# Substitutions in a nanobody designed against RsmD

Target, the 16S rRNA (guanine(966)-N(2))-methyltransferase RsmD from Actinomycetota: MRIIAGSARGRPVAVPGSGVRPTADRVRESLFSILETYVEDWEQERVLDVYAGSGALGLEARSRGAGSAVFVESDRRTAAVLESNCASLDLQGEVLRMPAGRLGRPSAPATLVFLDPPYALADSEVSEVLARLVHQGWLERGSLVVLERGSGDWHWPDGFSELSDRRYGATRVRIATFRPEGGSMATGDREGT

Starting nanobody (VHH), numbered sequentially rather than by an antibody scheme: DVQLQASGGGSVQAGGSLRLSCVASQNIEDFYFMGWYRQVPGSQRERVALIRDRRIKYAGSVEGRFTISRDNAKNSIYLQMNNLKPEDSAVYYCRATASGPYWGQGTQVTVSS

Computed backbone of the complex, before any changes:
């Protein structure tokens, strides 16, 4: 697995365990091509990589110029590989070794969130993680959320508007923006005028 | 299907001003962002200004001279162009982004020295 673009282009990303194939390179390339439709200035992006794994998604964003990245990974060995990847690529990021469901409050909201949960997690559990991100203040109006799932009917919770839904072989990638109702202006003021 | 109608182009002497308008066929709050681009024949379209919620970004060549604004009630964005220079001459296009990019018809801006 390699970084596709940016300051670390062409440099290897180590994956956990031997024999893991880099089956995500074409999917990751296509995803970031679609993200260029929505991300006009990578330096303005604050990334949260939930279920980070090797960190491939968050590290790709950092290589393209994202201003910061926070990685959430619960497995000790996987988190160690992730930390080693950050160091070897000279791409700074904060690694939080914990389950996604225990994520606390951030210092600032994320603008781009990657969710690549295990397929074994039910959609309801993924929705609960999204609700926690909202409640803990990880999202602001206009934040992008990228969800990778297999087959099945995913429905975004209230407050999210889908922007993209693409299939890449066995992988389906959805992108939504966070747009909470009544979060900008008092509705009474607009209705009163 | 999204339709965008750009207008307000014309001819003006250097140092003059123009205001471009872009009217969308749907609620512009449903777009992720909107913006203005321009194109000189034989060149690629270039970004001039973008607006997303409260975030605005300008090309360096127009910053301080151009102002993008939004009127949700009229489903419109605008580009106020002040202190125009001959190098600002181009066809200006409105863009809206949702599931993909949508483009309006261009409006010609010609700045004579």
């Amino acid at each position: 697995m390699r970084i596709i673009a940016g300051s670390a282009r062409g440099r290897p990303v180590a994956v956990p365990g031997s024999g893991v194939r880099p089956t995500a390179d074409r999917v990751r390339e296509s995803l970031f091509s679609i993200l260029e439709t929505y991300v006009e200035d990578w330096e303005q992006e604050r990334v949260l990589d939930v279920y980070a794994g090797s960190g491939a998604l968050g590290l790709e964003a950092r290589s393209r110029g994202a201003g910061s990245a926070v990685f959430v990974e619960s497995d000790r060995r996987t988190a160690a590989v992730l930390e080693s990847n950050c160091a070897s690529l000279d791409l700074q990021g904060e690694v939080l070794r914990m389950p996604a469901g225990r994520l606390g409050r951030p210092s600032a909201p994320a603008t781009l969130v990657f969710l690549d949960p295990p397929y074994a997690l039910a959609d309801s559990e993924v929705s609960e993680v999204l609700a926690r991100l909202v409640h803990q203040g990880w999202l602001e109006r206009g934040s992008l959320v990228v969800l990778e799932r297999g087959s099945g009917d995913w429905h975004w919770p209230d407050g999210f508007s889908e922007l993209s839904d693409r299939r890449y072989g066995a992988t389906r990638v959805r992108i939504a923006t966070f747009r909470p109702e009544g979060g900008s202006m008092a509705t009474g003021d607009r209705e009163g005028t | 299907d999204v339709q965008l109608q750009a207008s307000g182009g014309g001819s003006v002497q250097a140092g003059g001003s123009l205001r471009l308008s872009c009217v969308a066929s749907q609620n512009i709050e449903d777009f992720y962002f909107m913006g203005w681009y321009r194109q000189v024949p034989g060149s690629q379209r270039e970004r001039v200004a973008l607006i997303r919620d409260r975030r605005i970004k300008y090309a360096g060549s127009v910053e301080g001279r151009f102002t993008i604004s939004r009127d949700n009630a009229k489903n419109s964005i605008y580009l106020q162009m002040n202190n125009l220079k001959p190098e600002d001459s181009a066809v200006y296009y409105c863009r809206a982004t949702a599931s993909g990019p949508y483009w309006g018809q261009g409006t010609q801006v010609t700045v004579s020295s």

The site centred on the target's helical Thr37 and Tyr38, the nearby Glu40 and Asp41, and a neighbouring surface including Gly142, Leu144, Leu163 and Thr177. The binder's Tyr32 lay against that surface, CDR3 met the helix, and charged binder residues paired with target Glu40, Asp41, Arg141 and Arg179. Every structure and binding effect here was computed, not measured.

## Step 1: I56L + K57L

Predicted affinity increased, and this variant became the current lead. In CDR2, Lys57 had formed a salt bridge with target Asp41, which Leu57 only grazed. Position 56 made no stable contact before or after. The contacts do not explain the gain, but the salt bridge was evidently dispensable.

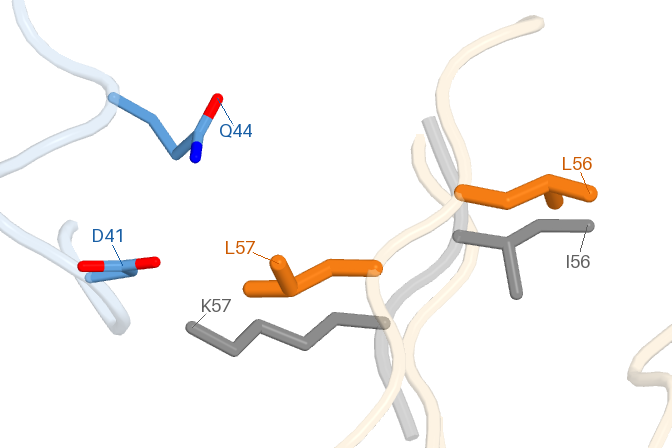
K57L and I56L near target Asp41 and Gln44, with old side chains gray, new ones orange and target residues blue. Dashes in these pictures mark polar contacts in a single prediction; the text goes by what most predictions agree on, which may be fewer bonds.

## Step 2: D53K + R54W

The variant was far less likely to bind, by the model, and had no reliable pose. CDR2's Asp53 had paired with target Arg141 and Arg179, while Arg54 had no consistent partner. A lysine facing those arginines would turn attraction into repulsion, the likeliest cause, though the bulky tryptophan may have contributed.

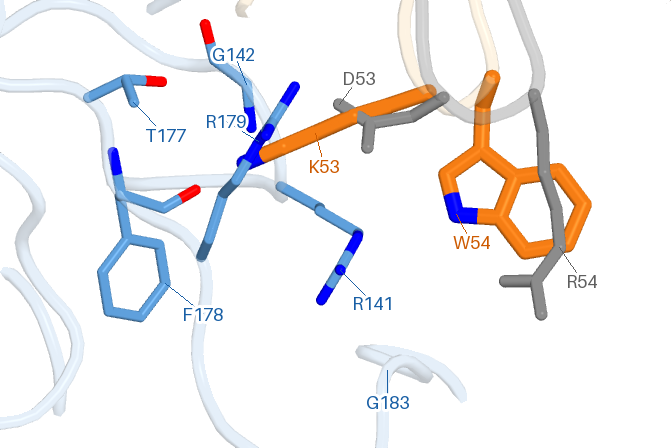
R54W and D53K, laid onto the earlier pose, near target Arg141, Gly142 and Arg179.

## Step 3: Y32F + T97S + G100I

Predicted affinity fell sharply, and the binder could not be placed with certainty. Tyr32 in CDR1 had nestled against target Tyr38, Gly142, Leu144, Leu163 and Thr177, hydrogen-bonding to the Gly142 backbone. Phenylalanine lacks the hydroxyl for that bond. In CDR3, serine removed a methyl from a residue touching target Thr37 and Tyr38, and isoleucine replaced a flexible glycine. Any of these could have hurt.

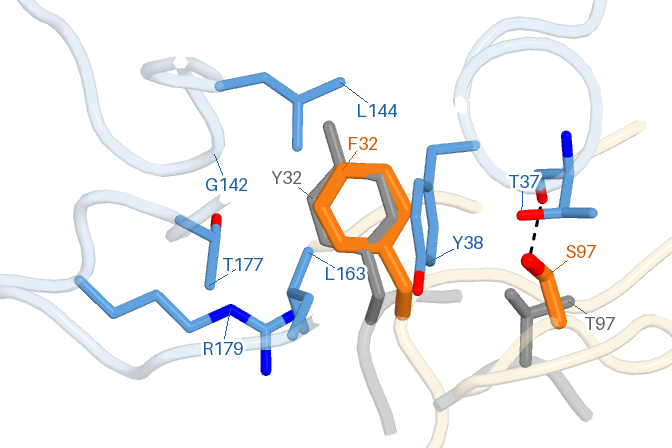
Y32F and T97S with target Thr37, Tyr38, Gly142, Leu144 and Leu163.

## Step 4: Y32W + A98H + G100L

This combination was far inferior by the score, with no dependable complex. Tryptophan may not have fitted Tyr32's niche, and histidine added bulk where Ala98's backbone had bonded to target Tyr38. Both Tyr32 variants also replaced Gly100, so the importance of those two positions could not be separated.

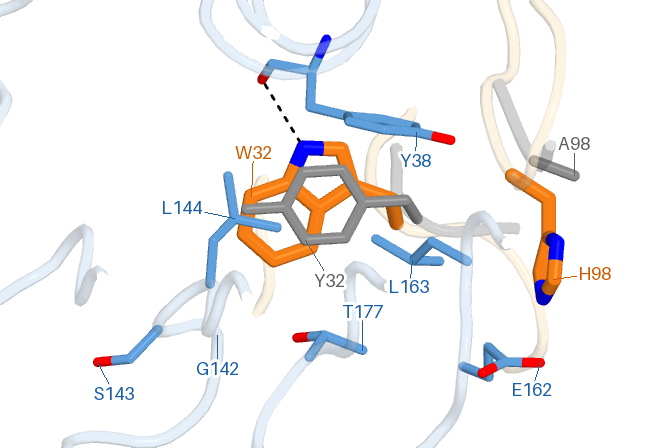
Y32W and A98H with target Tyr38, Gly142, Leu144 and Leu163.

## Step 5: E29Y + R95L + S99G

The model rated binding much less likely and settled on no clear pose. Glu29 and Ser99 had bonded to target Arg179 and Tyr38 through their backbones, which other residues could in principle do. CDR3's Arg95 had used its side chain to pair with target Glu40 and bond to the Thr37 backbone. Leucine can do neither, making it the main suspect.

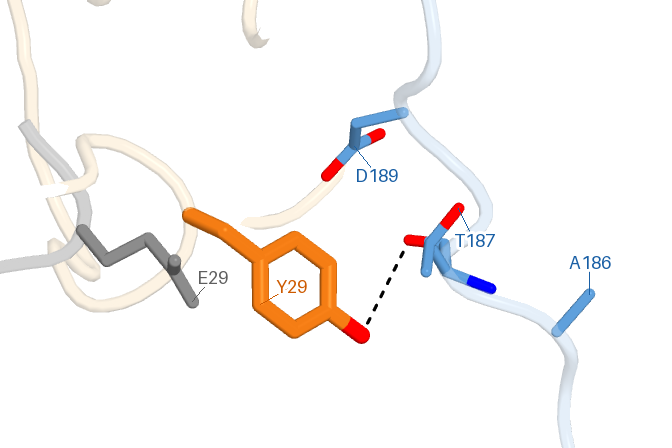
E29Y near target Ala186, Thr187 and Asp189.

## Step 6: F31Y + L50V

Predicted affinity dropped steeply, leaving the binder's position uncertain. Phe31 in CDR1 had made a backbone hydrogen bond to target Arg179, and Leu50 in CDR2 had rested against Glu40. The shorter valine may have lost that packing, but the contacts do not explain so large an effect.

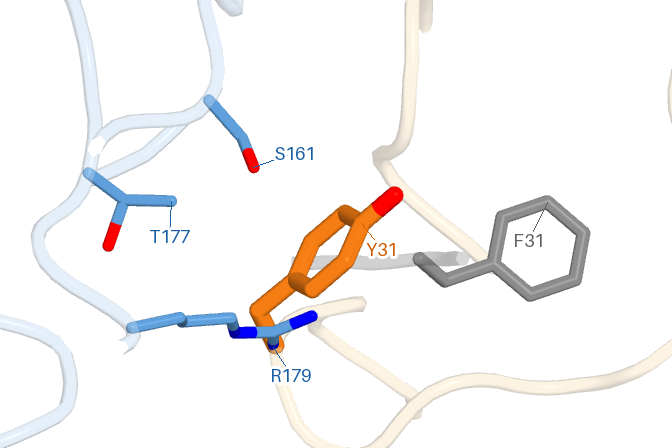
F31Y, laid onto the earlier pose, near target Ser161, Thr177 and Arg179.

## Step 7: F33W + L57V

By the score, this pair was greatly inferior, and no trustworthy pose emerged. Phe33 in CDR1 had packed against target Tyr38 and Glu40, whereas Leu57 had only skimmed Asp41. Crowding by the larger indole ring seems the more plausible cause.

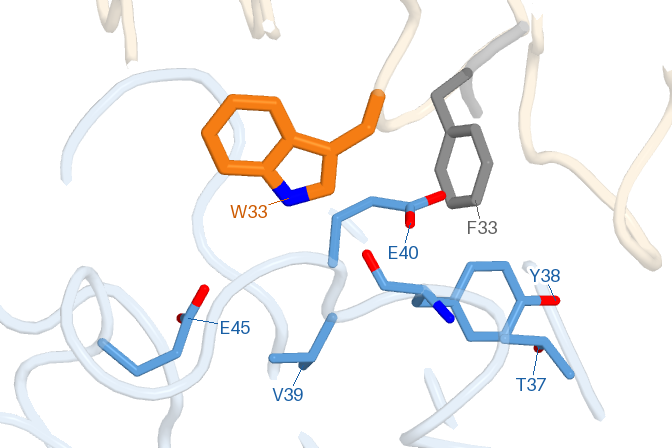
F33W with target Thr37, Tyr38, Val39, Glu40 and Glu45.

## Step 8: F33Y + R55K

Predicted affinity decreased, so the step 1 design remained the current lead. Tyr33 kept phenylalanine's packing and added hydrogen bonds to target Glu40 and the Thr37 backbone. In CDR2, Lys55 replaced a loosely engaged arginine and paired with target Glu140, but sat near the like-charged target Arg46. That repulsion, or the cost of burying a hydroxyl, may have outweighed the new bonds.

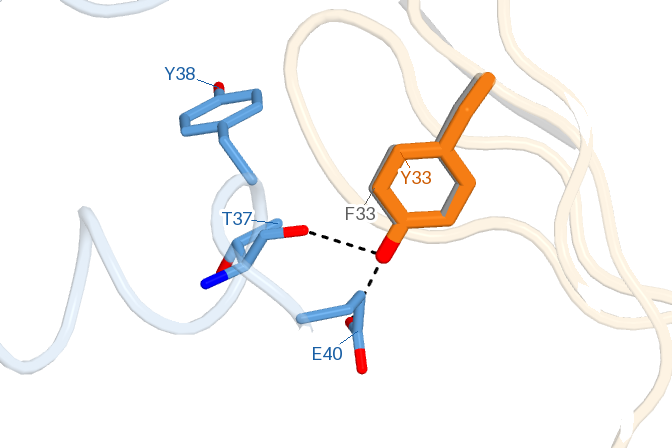
F33Y with target Thr37, Tyr38 and Glu40.

## Step 9: S99T + P101D

This variant was more likely to bind, by the model, and became the current lead. In CDR3, Thr99 packed against target Leu163 in place of serine's backbone bond to Tyr38. Asp101 sat more closely against target Thr37 than proline had. Binder Arg95 lost its bond to the Thr37 backbone, so better packing may have more than repaid the lost hydrogen bonds.

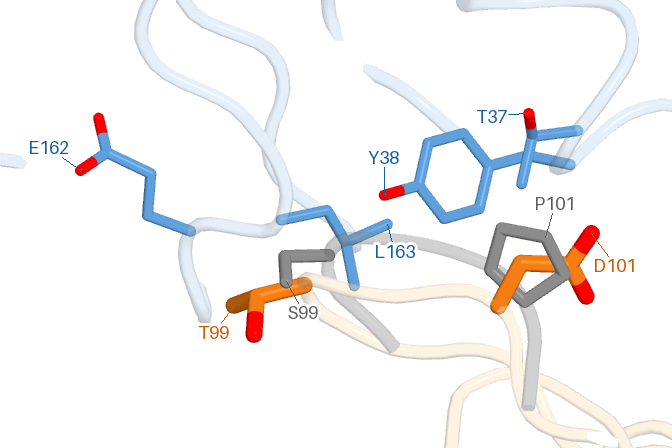
S99T and P101D with target Thr37, Tyr38, Glu162 and Leu163.

## Step 10: M34V + R52K

A large decrease in predicted affinity followed, along with a different pose. CDR2's Arg52 had formed a salt bridge with target Glu40. Lys52 instead bonded to the Glu36 backbone and lay against Thr37, Tyr38 and Glu40. Position 34 in CDR1 had no lasting target contact either way, but a branched valine could have disturbed the nanobody's own packing. The pair alone could not show which substitution mattered.

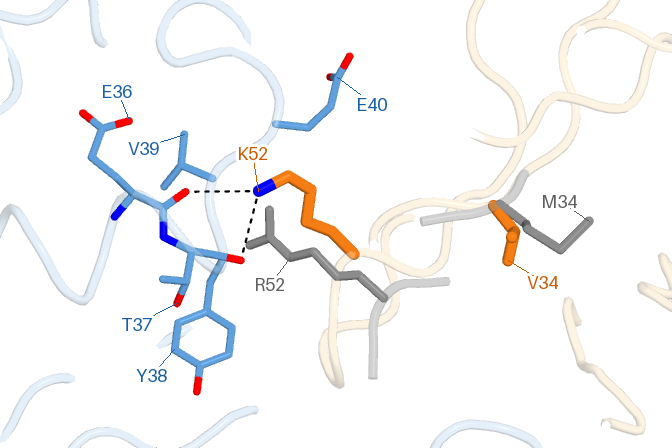
R52K and M34V, with the old binder laid onto the new pose, near target Glu36, Thr37, Tyr38 and Glu40.

## Step 11: R52Y + R55Y + T99S

Binding became far less likely in the model, which gave no credible pose. Tyrosine could not replace Arg52's salt bridge to target Glu40, and Arg55 had hovered near Glu45 and Glu140. Removing two positive charges beside these acidic residues probably hurt. Serine also gave up the methyl of Thr99, which had packed against target Leu163.

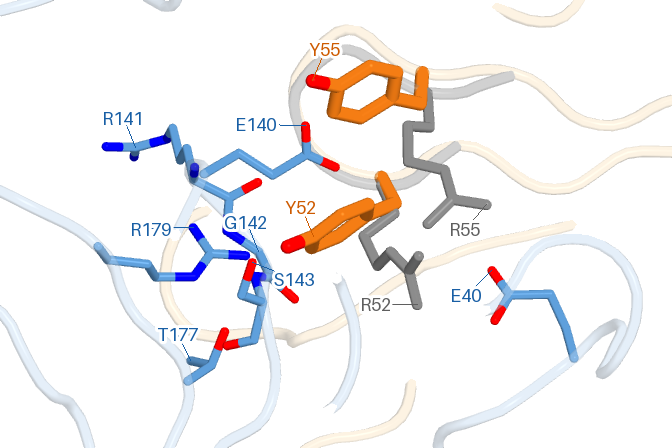
R55Y and R52Y, laid onto the earlier pose, near target Glu40, Glu140, Arg141 and Arg179.

## Step 12: F33I + R54I + T97V

The result was superior by the score and took over as the current lead. Ile33 still packed against target Tyr38, and Val97 kept threonine's contacts with Thr37 and Tyr38 using a wholly nonpolar side chain. Ile54 gave up a salt bridge to target Glu140 and only brushed Arg141.

Elsewhere, binder Arg52 gained a bond to the target's Tyr38 backbone and a salt bridge to Glu45, while Asp53 gained packing against Gly142. The smaller residue at 33 may have let CDR2 settle closer, though no substitution was tested alone.

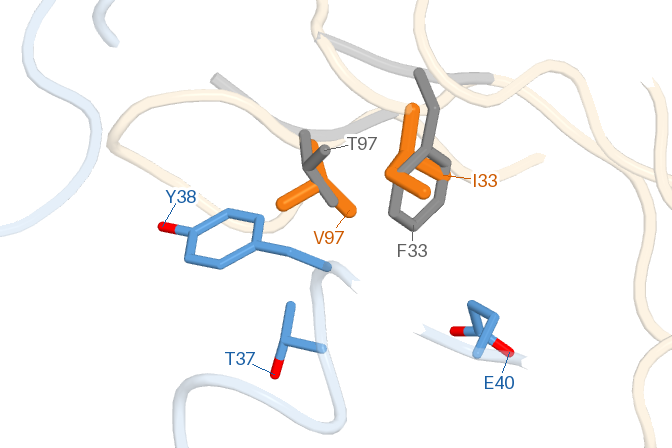
F33I and T97V, with the old binder laid onto the new pose, near target Thr37, Tyr38 and Glu40.

## Step 13: E29S + R52K + A98G

Predicted affinity was essentially unchanged, and the current lead was kept. The pose shifted, but Ser29 preserved the backbone bond to target Arg179. Lys52 retained arginine's bonds to the Tyr38 and Val39 backbones and its salt bridge to Glu45, and also packed against Val39. Gly98 still bonded to target Tyr38 but lost alanine's packing against Met185 and Ala186.

Lysine was therefore tolerated at 52 here. That casts suspicion on M34V in step 10, although the surrounding sequence differed.

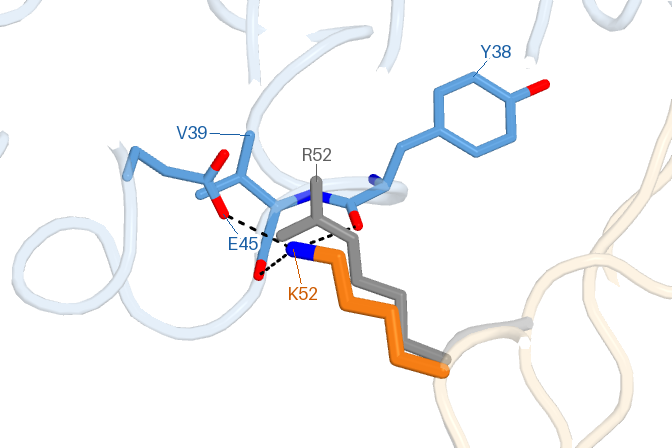
R52K, with the old binder laid onto the new pose, near target Tyr38, Val39 and Glu45.

## Step 14: D53Q + R95Y

Predicted affinity plunged, and the pose was unresolved. Asp53 had paired with target Arg141 and Arg179, and Arg95 with Glu40. Neutral replacements can form none of these salt bridges. Together with steps 2 and 5, this suggested that the charges mattered, though neither was changed in isolation.

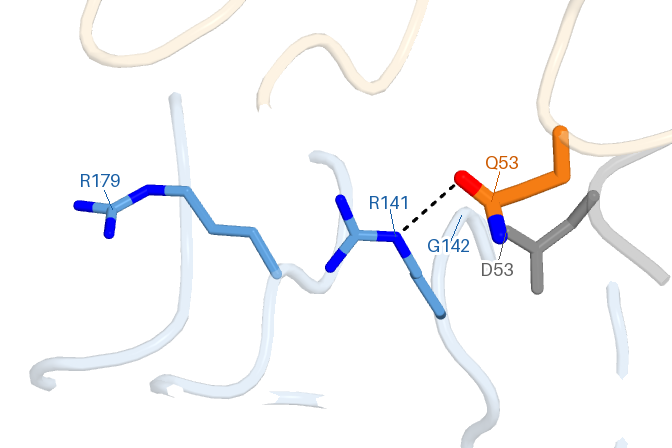
D53Q with target Arg141, Gly142 and Arg179.

## Step 15: L57Y + D101H

This variant was inferior by the score and was not kept. Tyr57 packed against target Glu40 and Asp41, and His101 against Thr37, where the previous residues had made only light contact. Binder Arg47 also gained a bond to the target's Glu36 backbone. However, Glu40 lost its hydrogen bond from binder Tyr37 and its salt bridge with Arg95, and Arg52 lost its bond to the target's Tyr38 backbone. The larger rings apparently added peripheral contact at the expense of central interactions.

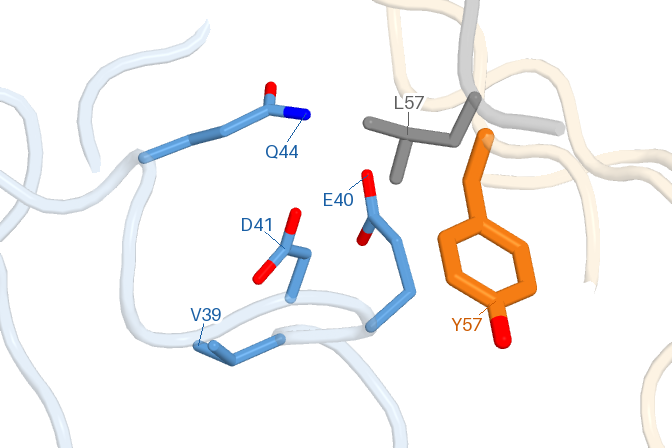
L57Y with target Val39, Glu40, Asp41 and Gln44.

## The final design

The best design overall came from step 12: DVQLQASGGGSVQAGGSLRLSCVASQNIEDFYIMGWYRQVPGSQRERVALIRDIRLLYAGSVEGRFTISRDNAKNSIYLQMNNLKPEDSAVYYCRAVATGDYWGQGTQVTVSS

It carried F33I + R54I + I56L + K57L + T97V + S99T + P101D and was far more likely to bind than the starting nanobody, by the model. Its confidently predicted interface also reached target Met185 to Gly188, with several hydrogen bonds to the backbone of that loop.

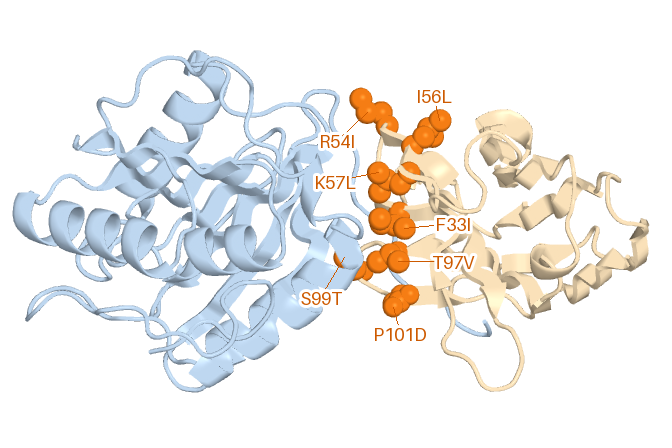
The final complex, with the target pale blue, the binder pale orange and side chains that differ from the start as orange spheres.

## What this target wants from a binder

The predictions favor a compact, largely hydrophobic centre. Binder Tyr32 filled the niche formed by target Tyr38, Gly142, Leu144, Leu163 and Thr177, with Ile33 and Val97 against the helix and Thr99 against Leu163.

Around that centre, they favor complementary charges: Asp53 facing target Arg141 and Arg179, Arg95 facing Glu40, and arginine or lysine at 52 facing Glu45. Salt bridges from binder positions 54 and 57 were expendable.

They disfavor larger rings at 33, loss of charge at 52, 53 or 95, and peripheral bulk that disrupts the bonds to target Glu40. Phe31, Met34, Leu50 and Gly100 are also safer left alone. Every variant combined substitutions, so these position-by-position preferences remain inferences.